Cas2 from a type I-E CRISPR system of Pseudomonadota belongs to a protein family that helps bacteria store fragments of invading DNA as immune memory. The site targeted here spans two helices, a stretch of loop and the N-terminus, and the design set against it was an 80-residue helical minibinder. All structures and binding effects described here were predicted by computer, and none was measured.

The target sequence: MSMTIVITRDVEDRYRGFLLSCMPELSPGVYASSNLSRGIRDRLWEVVSDWHSQLRRGSVSMIYEDKNQPSGLMVESVGAPAREIVDFDGFYVSLKRN

The starting binder: GLSREEAKKLLEEAARETAEEFSGESLREIVEILIYNHGGFFVWEVGKEELIELLVEVFPEFTAEELREILEAREEAVRQ

In silico complex, binder last:
Amino acid sequence: MSMTIVITRDVEDRYRGFLLSCMPELSPGVYASSNLSRGIRDRLWEVVSDWHSQLRRGSVSMIYEDKNQPSGLMVESVGAPAREIVDFDGFYVSLKRN
Amino acid sequence: GLSREEAKKLLEEAARETAEEFSGESLREIVEILIYNHGGFFVWEVGKEELIELLVEVFPEFTAEELREILEAREEAVRQ
């Protein structure tokens, strides 16, 4: 199993309830787990991206390990362009991709 | 929500991944880790009673009562 991070911004409260069922909240709107199975990660993204398609408010990004990516990380987003996660002196930041 | 069949498939996959990652641990420990890490997701998707039924199907070595006890212990620990 690999590290998964979910970052929400300006979304409805249902996102927090659901994400807390799967992963601890490290700070407001930031969730992480090293223990999600790949199938559960994919289902989690399916749920939150569907909610966003209906509610159209805020943004959600999911970051996980993917060796096929140049950075070794995949970024999935709704409400914002896809992003690349980089390590900036021990702090992860999201960079906009074209 | 997830169908029962989809939930069972995800549970089996998570069980395999847990067993692989924690090879060398007892079966009981693997089940405890699985429920600790993923129990909340499955309770959200299919509900507590359906999860227990699925767990019995995946781990026939355990009774429903044993699996319920593990799940309830997880629920208490998360609340604290």
């Amino acid at each position: 199993m690999s590290m998964t991070i979910v970052i929400t911004r300006d979304v409805e409260d249902r996102y927090r309830g659901f994400l807390l069922s799967c992963m601890p909240e490290l700070s407001p709107g930031v969730y992480a787990s090293s223990n999600l199975s790949r199938g559960i990660r994919d289902r989690l993204w399916e749920v939150v991206s569907d909610w966003h398609s209906q509610l159209r408010r805020g943004s959600v990004s999911m970051i996980y390990e993917d060796k096929n990516q140049p950075s070794g990380l995949m970024v999935e987003s709704v409400g914002a362009p896809a992003r690349e996660i980089v390590d900036f002196d021990g702090f992860y930041v999201s960079l906009k991709r074209n | 929500g997830l169908s029962r069949e989809e939930a069972k498939k995800l549970l089996e996959e998570a069980a395999r991944e847990t067993a692989e990652e924690f090879s060398g641990e007892s079966l009981r420990e693997i089940v405890e880790i699985l429920i600790y890490n993923h129990g909340g997701f499955f309770v959200w998707e299919v509900g507590k009673e359906e999860l227990i039924e699925l767990l019995v199907e995946v781990f026939p070595e355990f009774t429903a009562e044993e699996l319920r006890e593990i799940l309830e212990a997880r629920e208490e620990a998360v609340r604290q």

In the starting model, the binder's second helix made most of the contacts. Its H38 lay along the target's N35–S37 loop, its F41, F42 and W44 covered a hydrophobic patch around the target's F18 and I40, and its E45 met the target's R43. Each variant was built on the best design so far, called the parent sequence.

E45L rendered the binder less potent in the prediction. The glutamate had rested against the target's R43 and formed a salt bridge with it, while the leucine variant could not be placed reliably on the target. Losing the negative partner for that arginine is a plausible cause, and E45 stayed.

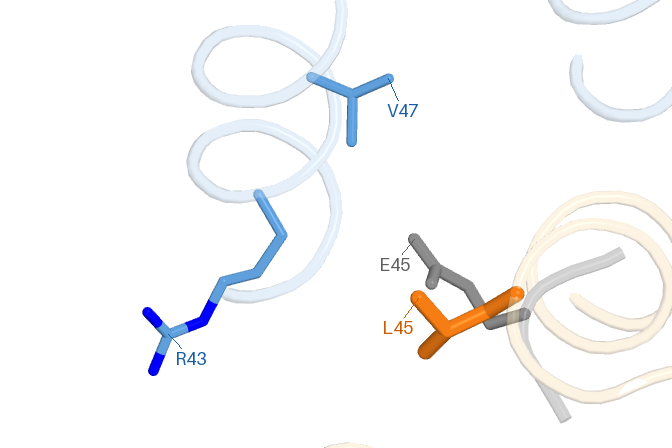
E45L near the target's R43 and V47, with the old side chain in gray, the new one in orange and target residues in blue. Throughout, dashed lines are the polar contacts of just the one model drawn; the description keeps to bonds found in a majority of the models.

The N37Y form was predicted to perform better than the parent sequence. On the binder's second helix, asparagine had simply leaned against the target's N35. Tyrosine kept that contact and added a hydrogen bond to it, probably because its ring offers a broad surface while carrying a hydroxyl farther out. Next door, the binder's H38 traded its packing against the target's S37 for a hydrogen bond to that residue's backbone. N37Y was carried forward.

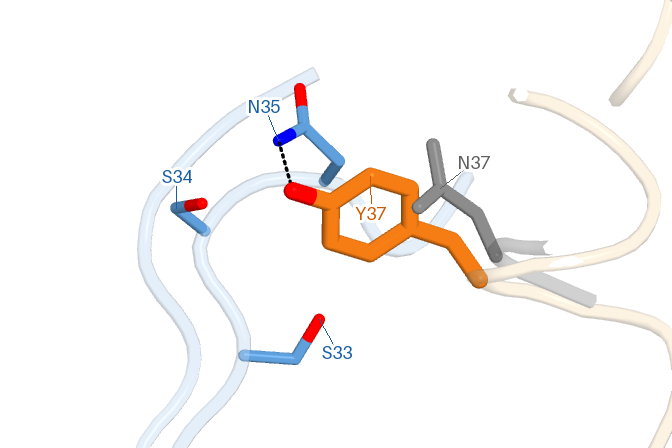
N37Y beside the target's S33, S34 and N35.

The Y37W variant showed reduced binding in the model. Tryptophan still touched the target's N35 and also reached its M1, but the hydrogen bond to N35 vanished, as did bonds from the binder's E17 and H38 to the target's backbone. With tyrosine ahead of both asparagine and tryptophan, the position seemed to reward a well-placed hydroxyl more than bulk. Y37 remained.

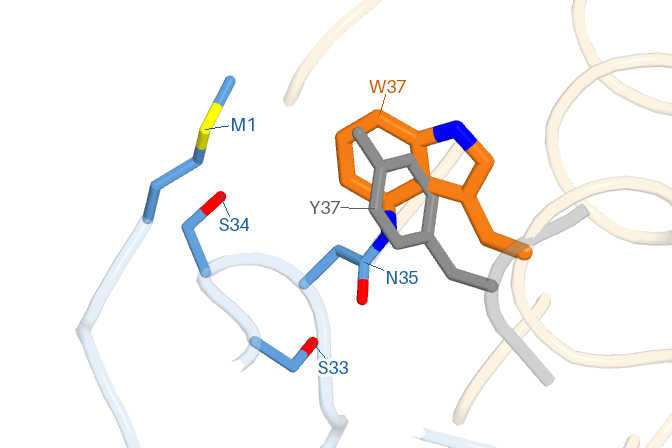
Y37W with the target's M1, S33, S34 and N35.

Combining L10D, F22K and F41I gave a binder expected to be far looser than the parent sequence. The binder's L10, on the first helix, had touched the target's G39, and its loop residue F22 had touched the target's N35. Its F41 had nestled among the target's F18, C22, I40 and R43. Once two hydrophobic residues became charged and that central ring was removed, no dependable arrangement of the complex emerged. The blame could not be divided, and all three were dropped.

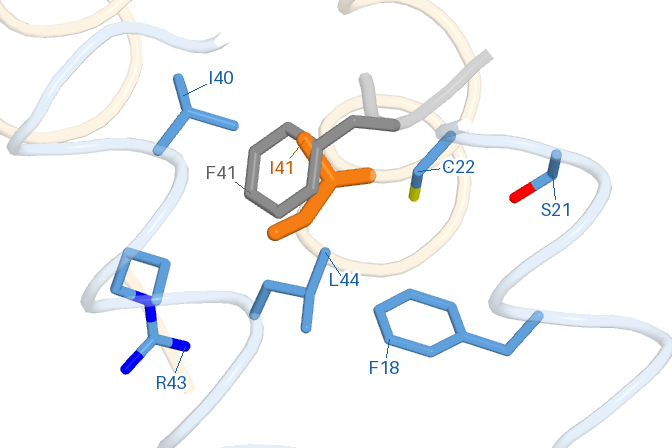
F41I among the target's F18, S21, C22, I40, R43 and L44.

With E13Q, predicted binding was about the same. The glutamate, on the binder's first helix, had been hydrogen-bonded to the backbone of the target's G39, whereas glutamine only grazed the target's R38 and G39. That bond apparently counted for little, and the parent sequence stayed as it was.

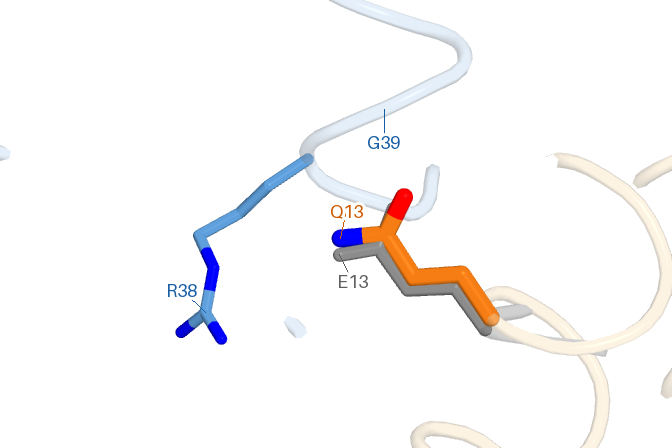
E13Q next to the target's R38 and G39.

A14Q made the modelled binder far less potent. The small alanine on the first helix had just brushed the target's S37 and I40. Glutamine pressed against both and made hydrogen bonds to the target's N35 and S37, but the binder lost the bonds from its E17 to the target's R38 backbone and from its Y37 to the target's N35. A larger side chain here may have gained its contacts by displacing more valuable ones. Alanine was kept.

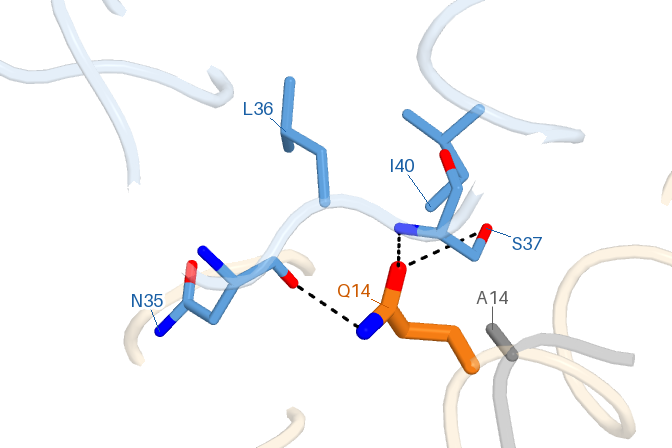
A14Q facing the target's N35, L36, S37 and I40.

Against the target, the form carrying K8L, E21L and R74Q was computed to outperform the parent sequence. On the binder's first helix, position 8 had no lasting target contact before or after, and L21 lay against the target's M1 as the glutamate had. On the fourth helix, R74Q gave up a hydrogen bond to the backbone of the target's S21. Meanwhile, the binder's H38 gained contact with the target's M1 and S37, and its F41 with the target's L44. Leucine may be a better neighbor for methionine, but no substitution was tested alone. All three were carried forward.

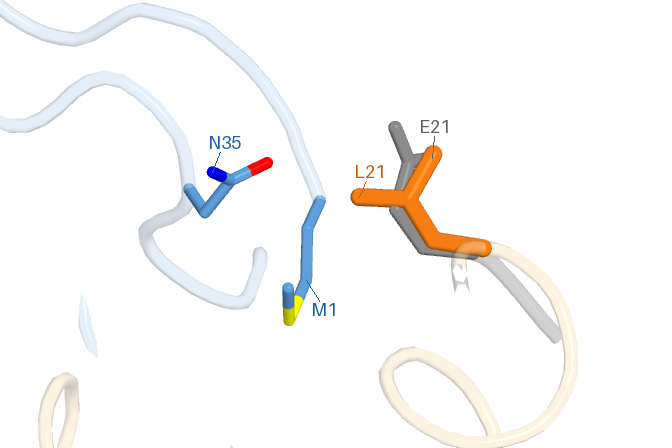
E21L near the target's M1 and N35.

The E17S variant showed sharply reduced predicted binding. From the binder's first helix, glutamate had stretched across the target's M1 and S37 to form a hydrogen bond with the R38 backbone. Serine, presumably too short, held no stable contact, and the binder's H38 also lost its hold on the target's M1 and S37. The substitution was discarded.

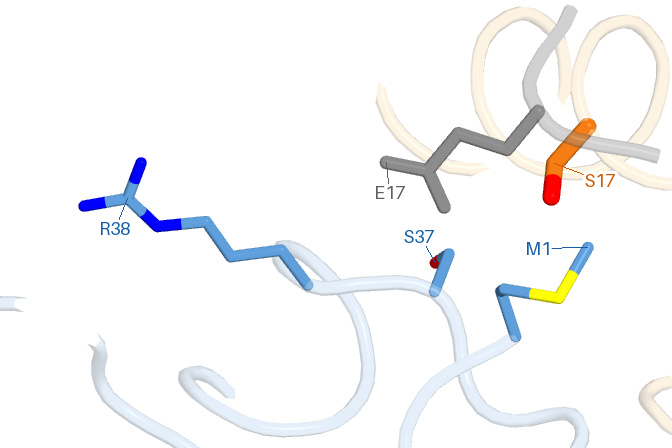
E17S with the target's M1, S37 and R38.

L2M left a binder predicted to be looser than the parent sequence. In the binder's N-terminal loop, both leucine and methionine rested on the target's R43, and the binder's F22 even regained its contact with the target's N35. The contacts did not explain the decline, and L2 stayed.

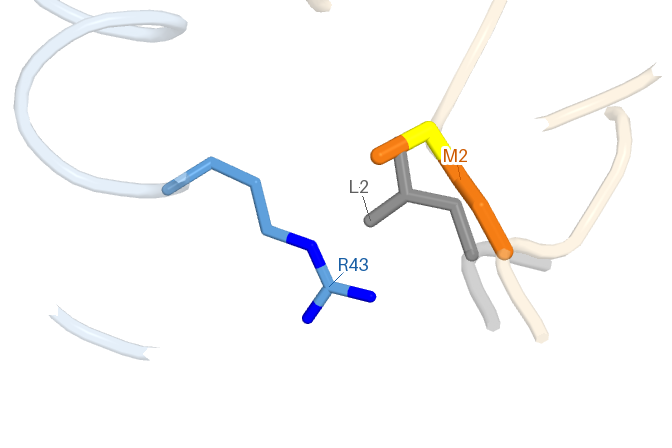
L2M beside the target's R43.

With I35V, Y37D and H38N together on the second helix, computed binding was greatly diminished. Binder position 35 had no regular contact with the target in either form. Aspartate at 37 still touched the target's N35 but lacked tyrosine's hydrogen bond. Histidine at 38 had contacted the target's M1, L36, S37 and I40 and bonded to the backbone of N35 and S37, while asparagine kept only the I40 contact. A weaker grip on this loop is the likely explanation, though the share of each substitution is unknown. None was kept.

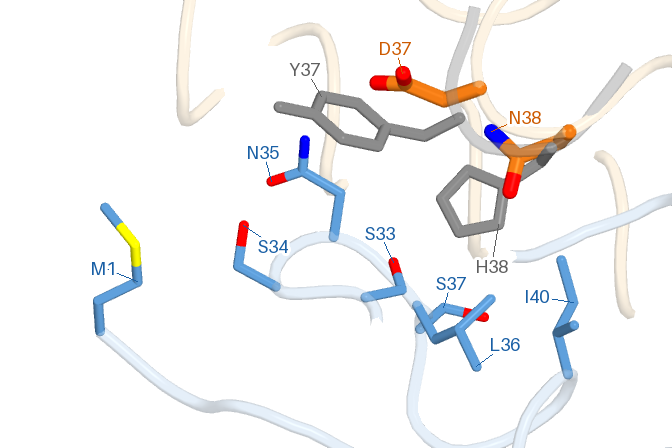
H38N and Y37D along the target's S33–S37 stretch, with its M1 and I40.

L51A rendered the binder more potent in the prediction. This position, on the binder's third helix, made no persistent target contact as either leucine or alanine. The smaller side chain might have changed how the binder's helices settled together, but the contacts offered no explanation. L51A joined the parent sequence.

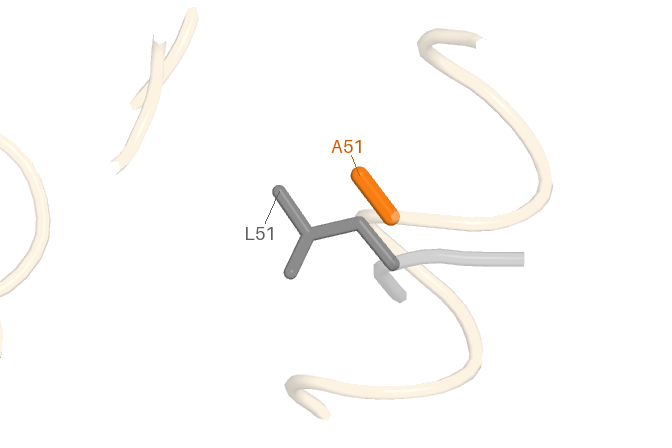
L51A, with no target residue close enough to be drawn.

The form combining L2F, E13M and G40E was predicted to perform far worse than the parent sequence. Previously, the binder's L2 had lain against the target's R43, its E13 had bonded to the target's G39 backbone, and its G40, on the second helix, had skimmed the target's S21. The variant yielded no trustworthy model of the complex. A glutamate may have been hard to fit where glycine sat so near the target, but either of the other substitutions could have contributed. The set was rejected.

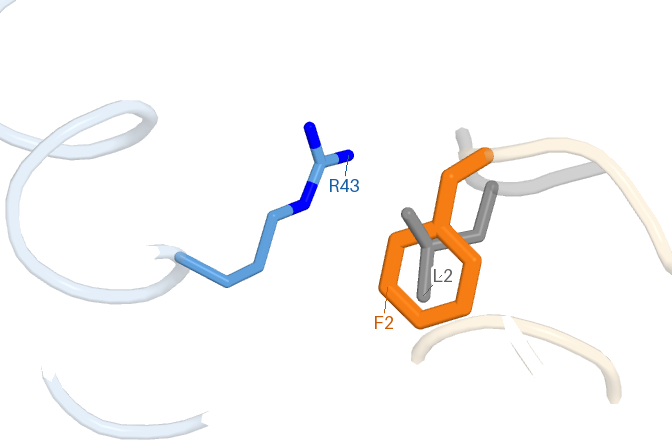
L2F near the target's R43, with the variant laid onto the earlier design's pose.

The E45F variant showed reduced binding in the calculations. Phenylalanine found hydrophobic partners in the target's F18 and V47 but gave up the salt bridge to R43. The binder's F41 also lost its backbone hydrogen bond with the target's S21 and its contact with the target's L44. Both hydrophobic replacements for E45 had now fallen short, suggesting that the charge pair was worth more than extra nonpolar surface. E45 was retained.

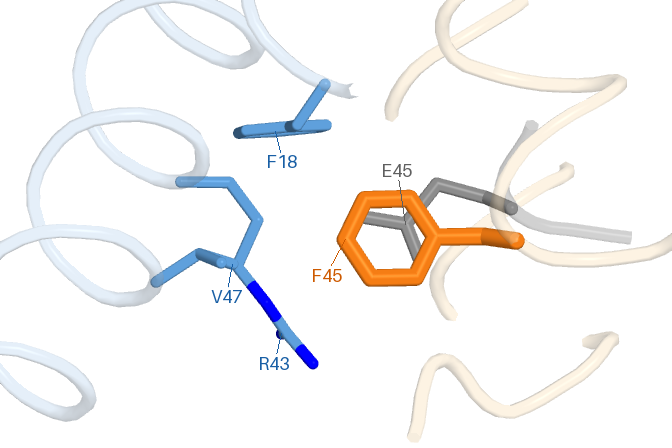
E45F with the target's F18, R43 and V47.

E17N produced a binder expected to be much looser than the parent sequence. By this stage, the binder's E17 was hydrogen-bonded to the target's backbone at both M1 and R38. Asparagine, shorter and uncharged, made only glancing contact with the target's S37. The binder's Y37 also lost its hydrogen bonds to the target's S34 and N35, hinting that the glutamate helped hold the surrounding interface in place. The parent sequence was unchanged.

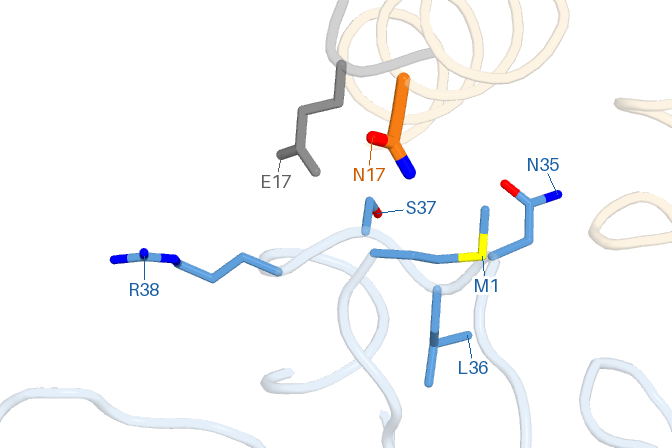
E17N near the target's M1 and N35–R38 stretch.

With L21D, E29K and W44Y combined, predicted binding was greatly diminished. The binder's L21 had touched the target's M1, its E29 on the second helix had no lasting target contact, and its W44 had covered the target's G17, F18 and S21. The variant could not be positioned with any certainty. Reduced hydrophobic surface at binder positions 21 and 44 is a possible cause, but the effects were not separated, and none of the three was kept.

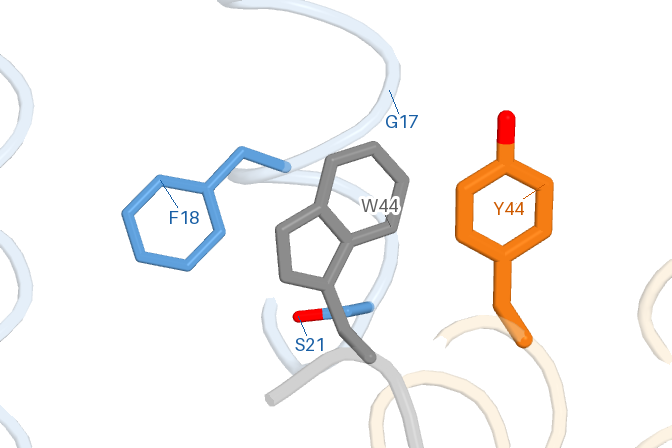
W44Y near the target's G17, F18 and S21, with the variant laid onto the earlier design's pose.

E17R rendered the modelled binder far less potent. Arginine was long enough to lie against the target's L36 and S37, but it made neither of glutamate's backbone hydrogen bonds. The binder's Y37 again lost its own bonds, and its H38 lost contact with the target's M1, as it had with both shorter replacements. Taken with serine and asparagine, this suggested that position 17 needed both reach and a group able to accept hydrogen bonds from backbone amides. Arginine's side chain is a donor, and E17 stayed.

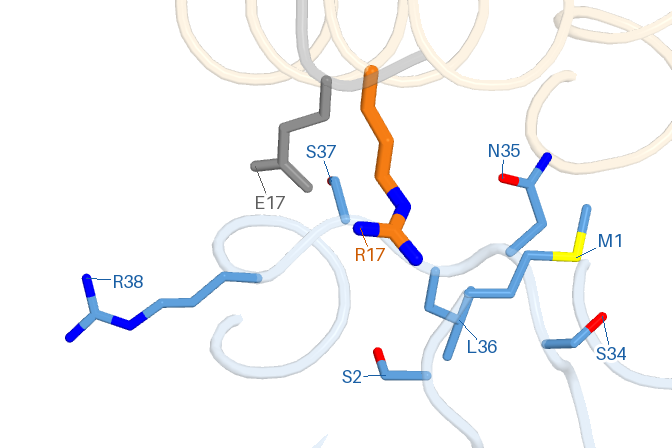
E17R with the target's M1, S2 and S34–R38 stretch.

The best design overall carried K8L, E21L, N37Y, L51A and R74Q. It was predicted to bind far better than the starting binder, with a confidently modelled interface.

Its sequence: GLSREEALKLLEEAARETAELFSGESLREIVEILIYYHGGFFVWEVGKEEAIELLVEVFPEFTAEELREILEAQEEAVRQ

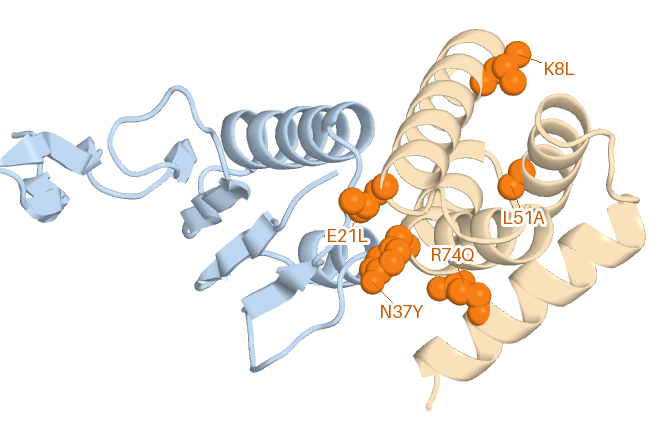
The final complex, with the target in pale blue, the binder in pale orange and the side chains that differ from the start as orange spheres.

For this target, the predictions favored a binder that grips the N-terminus and the S34–R38 stretch through hydrogen bonds, using glutamate at binder position 17, tyrosine at 37 and histidine at 38. They also favored glutamate at binder position 45 and leucine at 2, both against the target's R43. The binder's aromatic F41, F42 and W44 covered the hydrophobic patch, although F42 was never varied, and H38, F41 and W44 were changed only in combinations. Alanine was preferred to leucine at binder position 51, away from the interface, while position 13 tolerated glutamine. The predictions argued against crowding binder position 14, shortening or reversing the charge of E17, and trading the hydroxyl of Y37 or the charge of E45 for hydrophobic bulk.